The starting design is an antibody Fv set against a DUF2141 domain-containing protein from Alphaproteobacteria. The structures and binding outcomes here are all computed predictions, and none is a measurement.

Target: MKIRVITLTILFLLSIRDLHAGKIKIMITNIQEEKGTIHYGVYNSAENFPKEKGKIYGGYMNVSEVIKNGLVISNLDEAYYAVAVYHDKNLNNQFDSFFSIPTESYGFSKNAPVFLGPPKFEDASFFVGESEEVELKIELR

Starting design: VH: EVQLVQSGAEVKKPGESLRISCKGSGYDFTLRRISWVRQMPGKGLEWMGRINPKSSGKNYSPSFQGHVTLSADKSISTAYLQWSSLKASDTAIYYCARSARGFPSYFDSWGQGTLVTVSS VL: DIQMTQSPSSLSASVGDRVTITCRASQSVHQDLNWYQQKPGKAPKLLIYAASTLASGVPSRFSGRLSGTDFTLTISSLQPEDFATYYCQQGFDDVFTFGQGTKVEIK

Co-folded model of the target and the binder:
């Protein structure tokens, strides 16, 4: 017991790192198929949210990698952010056309409500502090 | 126009101190992090560390931790790279680079470089 | 630290050739991989950020792709002004790292 406690304490102290910038860690839930890619966009204002034109960062990742690693967005400035995701099952890589193809699964940070179109930035937005790690879940619909 | 203007070339001896500068203009200096990047003669680029001028928060590469000091004076929009005791192996070109805003993981503007020569 | 391994270390190509440079990360860096061009005696210049997004003013003959931890920079039709050294850089970890560089020479 003493040896195990000392070992755990040492490993715990060695694994603790000071964050030097904001970080977002996202778990994507309700993924129906493991084929294709998860596309995501990061936004820091309401202007053009959630269109391709308005994103400050984004990309895509194979669904298998997203399940294994989640989505991690590192080295962020202190600000309000919103995240939009969709599952591109047929690999067409078209984010702005995403709302023209209703068969794709999609989600927004804070699971912001979607009625007659995309949510408002204010409903999806969350604050990331200078050295804060924010964890969230986005459920695909 | 965004500019990062670095101080001029330096010729020093081992053991001497040195501070080189990087002055930012054409943007709000406090809203962007500044990194320093070393390029030894005939070698590639090495990230040394960065400073957030707003908070004075610093982050160093382990290879440079304890050997150099980063600082900034936001009243004159200037970042500094400083050695308390130079080594001959510090002979290199040193660049300052400005991080992108919002997502500061890449450098969208670079200084012209400062050649530091350290020899007996 | 996350190591970035570039290949090849150098290459020679003719104007109009398609050129591909590869960068491999020692662990996942998600999309946080950037490409820079450096000409002799000049500061580096950003080409691509977030693996595939062209920086402002960069010609469309440059493109970036990723698959897992493998990243590629492609020049679809090499121009005389493209001979330079190219560097990848990961921005995922608190400690940024560059690849070793790839020198592109025109025959």
């Amino acid at each position: 017991m003493k040896i195990r406690v000392i070992t755990l304490t040492i490993l715990f102290l060695l694994s603790i790192r000071d964050l030097h910038a904001g970080k977002i860690k996202i778990m994507i839930t309700n993924i129906q198929e493991e084929k294709g890619t998860i596309h995501y966009g990061v936004y820091n204002s309401a202007e053009n949210f959630p269109k391709e034109k308005g994103k400050i960062y984004g990309g895509y990742m194979n669904v298998s990698e997203v399940i294994k690693n989640g989505l991690v967005i590192s080295n962020l400035d202190e600000a309000y952010y919103a995240v939009a995701v969709y599952h591109d099952k047929n690999l067409n890589n078209q984010f702005d056309s995403f709302f023209s193809i209703p068969t794709e699964s999609y989600g927004f940070s804070k699971n912001a409500p979607v009625f007659l179109g995309p949510p408002k930035f204010e409903d999806a937005s969350f604050f990331v502090g200078e050295s804060e790690e924010v964890e969230l879940k986005i459920e695909l619909r | 126009e965004v500019q990062l203007v670095q101080s001029g070339a330096e010729v020093k001896k081992p053991g001497e101190s040195l501070r080189i500068s990087c002055k930012g203009s054409g943007y709000d200096f406090t809203l962007r992090r500044i990194s320093w990047v070393r390029q030894m003669p005939g070698k590639g680029l090495e990230w040394m560390g960065r400073i957030n001028p707003k908070s004075s928060g610093k982050n160093y590469s382990p290879s440079f931790q304890g050997h150099v000091t980063l600082s900034a004076d936001k009243s004159i929009s200037t970042a500094y790279l400083q050695w308390s005791s130079l080594k001959a192996s510090d002979t290199a070109i040193y660049y300052c680079a400005r991080s992108a805003r919002g997502f500061p993981s890449y450098f969208d503007s670079w200084g012209q470089g400062t050649l530091v020569t350290v020899s007996s | 630290d996350i190591q970035m391994t570039q290949s090849p270390s150098s290459l020679s190509a003719s104007v109009g050739d398609r050129v591909t440079i590869t960068c491999r990360a020692s662990q996942s860096v998600h999309q946080d991989l950037n490409w820079y061009q450096q000409k002799p005696g000049k500061a580096p210049k950003l080409l691509i950020y977030a693996a595939s997004t062209l920086a402002s003013g960069v010609p469309s003959r440059f493109s970036g792709r990723l698959s897992g931890t493998d990243f590629t920079l492609t020049i679809s039709s090499l121009q005389p002004e493209d001979f330079a050294t190219y560097y990848c850089q990961q921005g995922f970890d608190d400690v940024f790292t560059f690849g070793q560089g790839t020198k592109v020479e025109i025959k």

HC and LC mark the antibody's heavy and light chains, each numbered sequentially, and residues without a chain label belong to the target.

The Fv sits across the target's strands, with much of the contact gathered around N75. That residue hydrogen bonds to HC R50 and to the backbone of LC G91, F92 and D93 in CDR-L3. Next door, D77 forms a salt bridge with HC R33 and hydrogen bonds with the backbone of CDR-H3. CDR-L1 covers the strand surface around Y40, Y57 and M61, while CDR-H2 reaches E130. This design is the current lead until a trial improves on it.

## Trial 1: HC P104->G / LC D94->V

HC P104, in CDR-H3, rests against N75, L76 and D77, and LC D94, in CDR-L3, lies against H20 in a target loop. With glycine and valine in their places, predicted affinity is about the same, and neither change is kept. The glycine makes a backbone hydrogen bond with N75, and the valine settles against L19. The new contacts may roughly repay the lost ones, although opposing effects could be hidden in the pair.

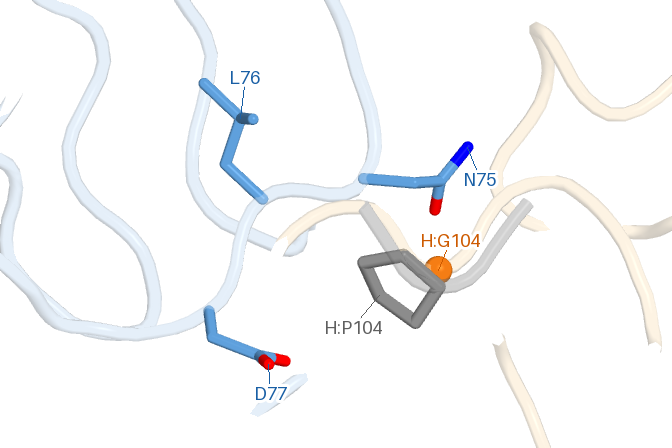
HC P104->G beside N75, L76 and D77, with the old side chain gray, the new one orange and target residues blue. In every panel, a dashed line is a polar contact in that particular model; only those that persist from model to model count as bonds in the text.

## Trial 2: HC R33->K

This change keeps the positive charge of the CDR-H1 residue that pairs with D77. The variant is predicted to bind far worse, and it has no reliable pose to inspect. Charge alone is evidently not enough. Lysine is shorter and lacks the flat guanidinium group, so it probably cannot meet the carboxylate with the same geometry.

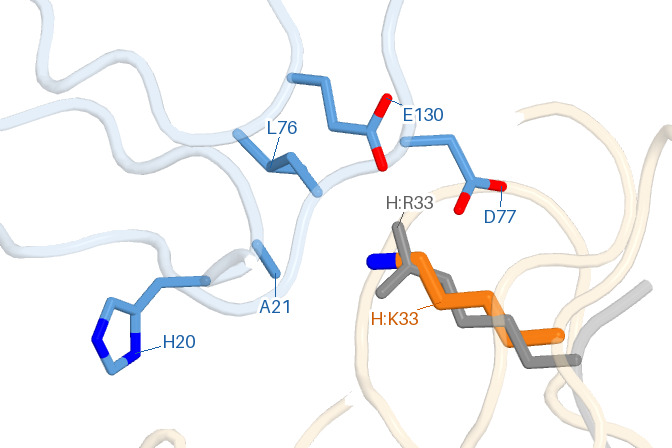
HC R33->K with D77, L76, H20 and E130.

## Trial 3: LC D94->L / LC F96->W

Both changes fall in CDR-L3, where LC D94 touches H20 and LC F96 leans on N75. The modelled interface deteriorates sharply, leaving the Fv's placement uncertain. Since LC position 94 has already accepted valine, I suspect the tryptophan of crowding the bonds around N75, but the changes are not separated.

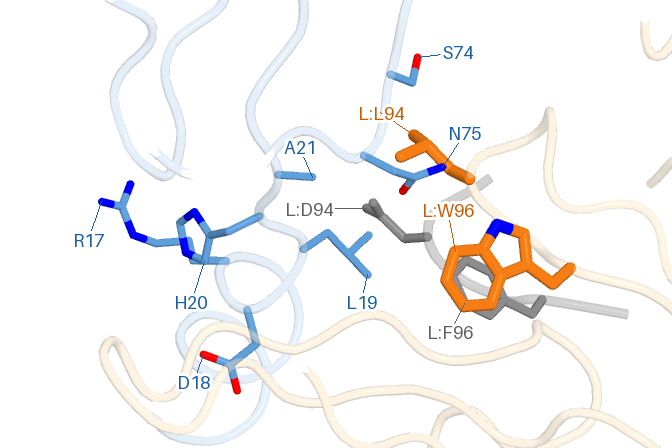
LC D94->L / LC F96->W near L19, H20, S74 and N75.

## Trial 4: HC S105->T

HC S105 only grazes N75, and threonine adds just a methyl group. The result is a much poorer predicted binder, with no dependable pose. So faint a contact does not explain the loss. Perhaps the branched side chain finds no room, or it disturbs the shape of CDR-H3.

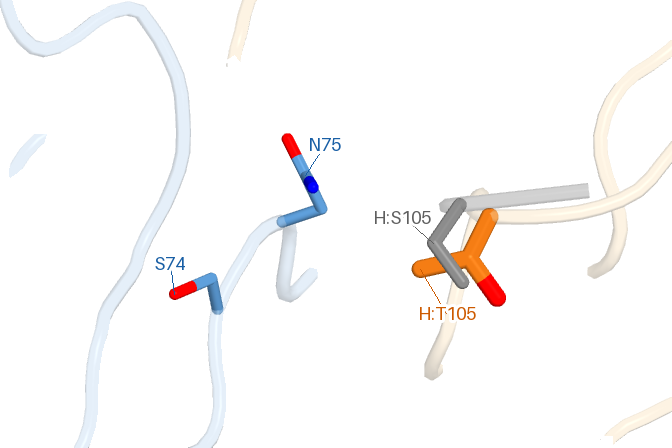
HC S105->T next to S74 and N75.

## Trial 5: HC R33->F / HC S105->L

Hydrophobic residues replace both the arginine that pairs with D77 and the serine at the edge of N75. Predicted affinity is far lower, and no convincing complex emerges. Phenylalanine cannot form the salt bridge, and leucine is bulkier than the threonine just tried, so either could be enough.

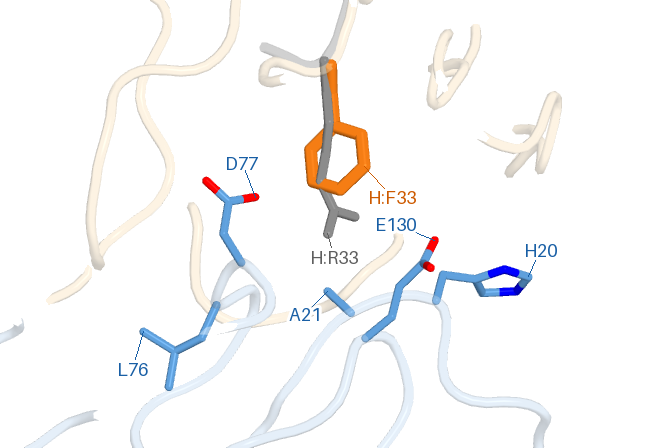
HC R33->F laid onto the earlier design's pose, with D77, L76, H20 and E130.

## Trial 6: HC F103->L / LC Q31->Y

HC F103 lies against Y57, I73 and L76. LC Q31, in CDR-L1, contacts Y40 and G59 and hydrogen bonds to the backbone of Y60. This pair is predicted to bind much worse, without a trustworthy pose. The tyrosine may be too bulky to sit against the strands, or the leucine may fit its site badly, and the trial cannot distinguish the two.

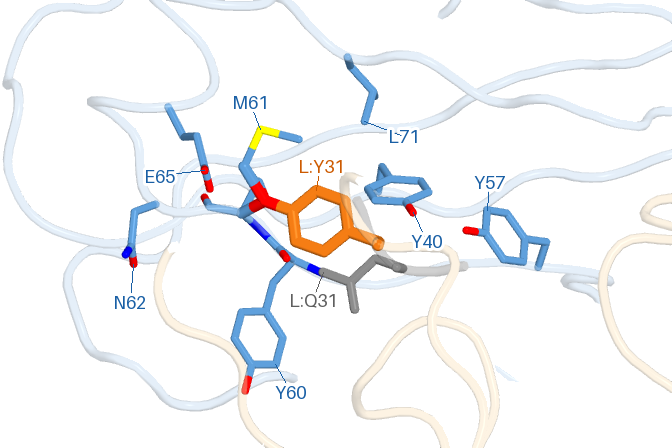
LC Q31->Y among Y40, Y57, Y60 and M61.

## Trial 7: HC G102->A / LC A50->D

HC G102 hydrogen bonds through its backbone to D77 and Y81, while LC A50, in CDR-L2, sits against Y57. The modelled interface deteriorates severely, and the docking becomes unreliable. Alanine retains the backbone groups that make those bonds, whereas aspartate pushes a charge against an aromatic ring, where shedding water would be costly. That makes LC A50->D the likelier cause, though it is not tested alone.

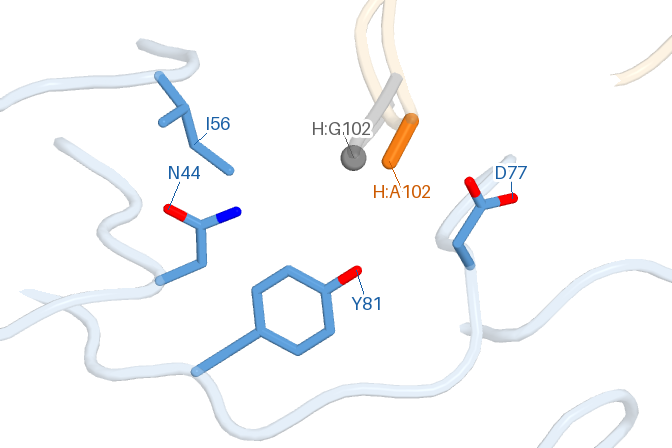
HC G102->A with N44, I56, D77 and Y81.

## Trial 8: LC D32->A / LC F96->L

LC D32 hydrogen bonds to Y57, and LC F96 contacts N75. Trimming both gives a far poorer predicted binder that the model cannot place with confidence. Alanine offers no polar side chain to the target, and leucine removes a ring beside N75. Either loss could matter.

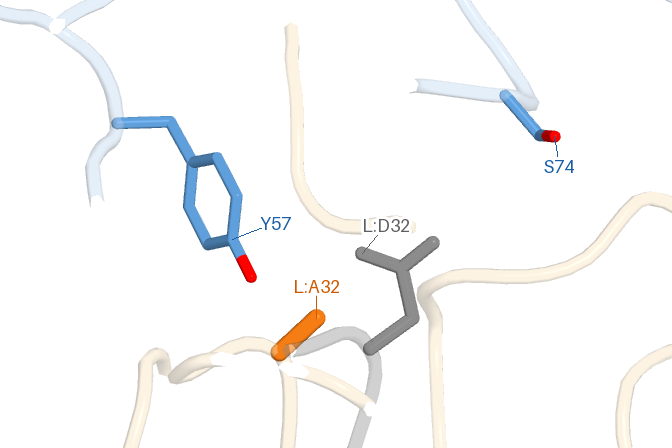
LC D32->A near Y57 and S74.

## Trial 9: LC D94->F

Here the aspartate against H20 is changed on its own, to an aromatic residue. Predicted affinity is essentially unchanged, so the current lead stays. The phenylalanine also lies against H20, and HC N59 gains a hydrogen bond to the backbone of L19. The position seems permissive, which strengthens the suspicion of tryptophan in trial 3.

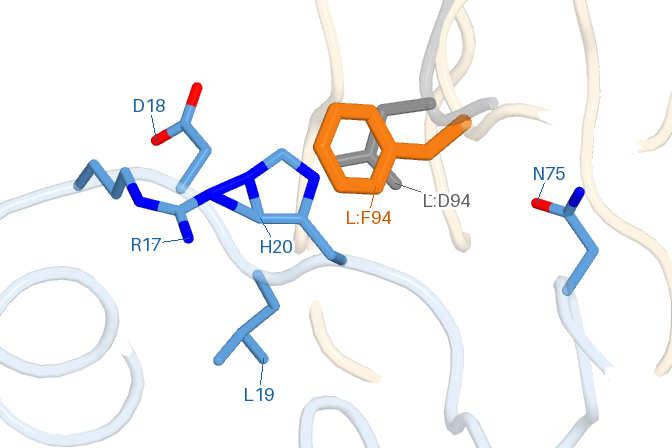
LC D94->F beside R17, D18, L19 and H20.

## Trial 10: LC D32->Q

The aspartate that hydrogen bonds to Y57 becomes a longer, neutral amide. The variant is predicted to bind better and becomes the current lead. LC Q32 rests on S74 and hydrogen bonds to both its side chain and its backbone. LC F92 also comes against S74, and HC N52 against D18. Glutamine's extra reach, and its ability to donate as well as accept hydrogen bonds, probably suit this strand.

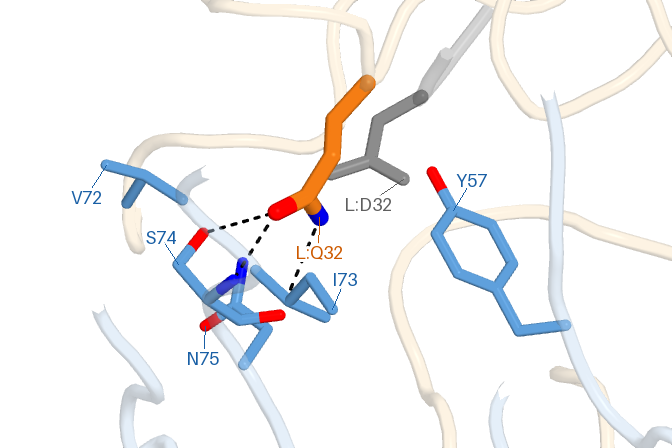
LC D32->Q with Y57, I73, S74 and N75.

## Trial 11: LC F92->R / LC F96->W

In the current lead, LC F92 covers V72 and S74 and bonds through its backbone to S74 and N75, while LC F96 just brushes N75. Predicted affinity is much lower with these changes, and no pose is credible. Arginine is a poor chemical match for V72. However, the tryptophan also appeared in trial 3 and could account for both losses.

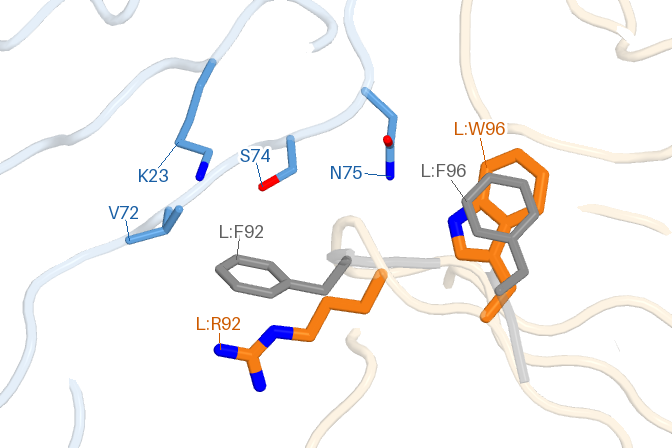
LC F92->R / LC F96->W near K23, V72, S74 and N75.

## Trial 12: LC Q31->L

LC Q31 now touches Y40 and hydrogen bonds to the backbone of V72. With leucine there, the modelled interface holds about level, and the change is not kept. The leucine spreads over Y40, G59, Y60 and M61, and its backbone bonds to Y57. Meanwhile, hydrogen bonds from LC Q32 and LC F92 to S74 disappear, as does the contact of HC N52 with D18. The added packing appears to be offset by these losses.

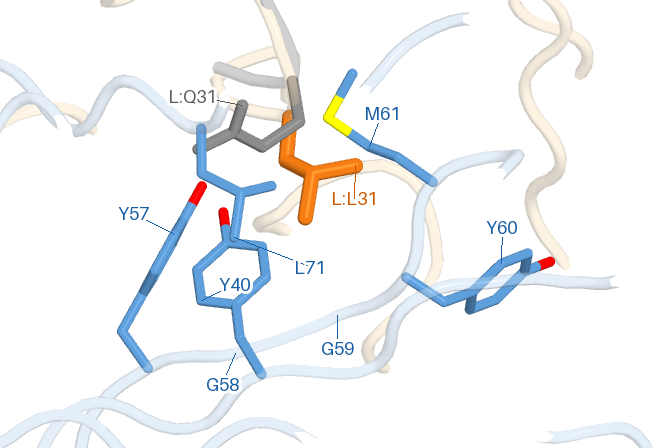
LC Q31->L among Y40, Y57, G59, Y60 and M61.

## Trial 13: HC G102->F / LC H30->F

HC G102 holds D77 and Y81 through its backbone alone, and LC H30 touches V72. Putting phenylalanine at both gives a better predicted binder, which takes over as the current lead. HC F102 keeps the backbone bonds and lays its ring against N44, I56, A79 and Y81. LC F30 nestles among M61, N69, L71 and V72. HC F103 adds contacts with V42 and Y81, and HC R50 regains its bond to N75, while the heavy chain lets go of D18.

Both rings cover largely hydrophobic surface, a plausible source of the gain, though neither can be credited alone. The room at HC position 102 also points back to LC A50->D in trial 7.

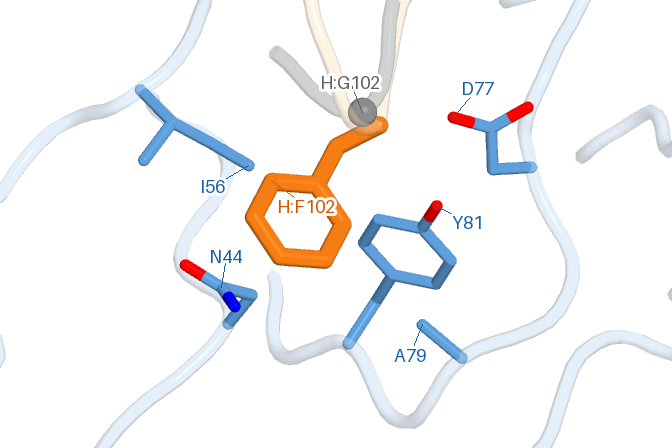
HC G102->F with N44, I56, D77, A79 and Y81.

## Trial 14: HC F103->V / LC Q31->N

HC F103 by now contacts V42, I56, Y57, I73, L76 and Y81. LC Q31 lies along Y40, G59 and Y60, hydrogen bonding to Y40 and the Y60 backbone. With both side chains shortened, predicted affinity is higher, and the changes are kept.

HC V103 touches only Y57, while LC N31 retains the Y40 bond and gains one to the backbone of G58. HC Y106 and LC Y49 now meet Y57, and LC Q32 reaches I73. The smaller residues may let their neighbours settle closer, but their separate contributions are unknown. The gain also suggests that HC position 103 need not be aromatic, at least alongside HC F102.

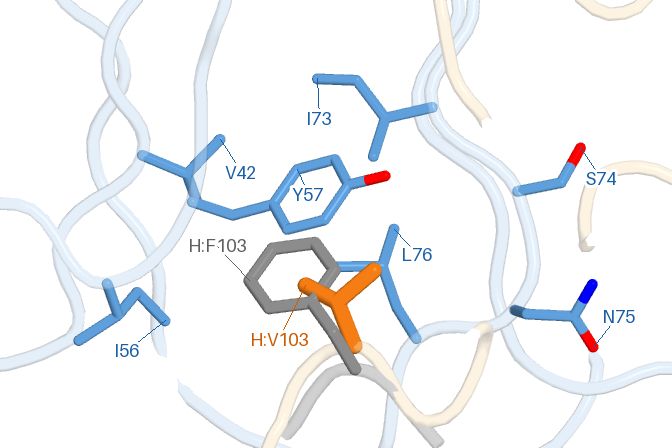
HC F103->V with V42, I56, Y57, I73 and L76.

## What the target wants

The best design comes from trial 14 and carries HC G102->F / HC F103->V / LC H30->F / LC Q31->N / LC D32->Q. It is predicted to bind far better than the start, with a confidently modelled interface.

Final design: VH: EVQLVQSGAEVKKPGESLRISCKGSGYDFTLRRISWVRQMPGKGLEWMGRINPKSSGKNYSPSFQGHVTLSADKSISTAYLQWSSLKASDTAIYYCARSARFVPSYFDSWGQGTLVTVSS VL: DIQMTQSPSSLSASVGDRVTITCRASQSVFNQLNWYQQKPGKAPKLLIYAASTLASGVPSRFSGRLSGTDFTLTISSLQPEDFATYYCQQGFDDVFTFGQGTKVEIK

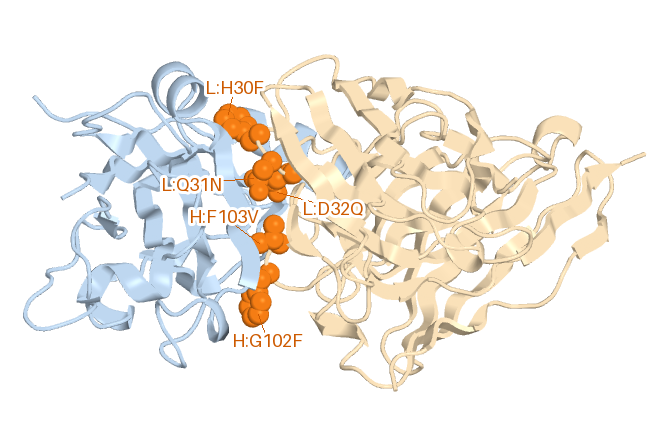
The whole final complex, with the target pale blue, the binder pale orange and side chains that differ from the start as orange spheres.

The predictions favor a polar core built on S74, N75 and D77. That means arginine at HC 33 for D77, glutamine at LC 32 for S74, and HC R50 and the CDR-L3 backbone around N75. On the flanks, they favor aromatic rings at HC 102, against I56 and Y81, and at LC 30, against M61, L71 and V72. They also favor the compact pairing of HC V103 and LC N31, with Y57 met by uncharged side chains. LC 94 tolerates varied chemistry without a predicted gain.

The clearest things to avoid are replacing HC R33, even with lysine, and enlarging HC S105. Changes to LC F92 or LC F96, a charge at LC 50, alanine at LC 32 and tyrosine at LC 31 also look risky in the models, though that evidence comes only from paired changes.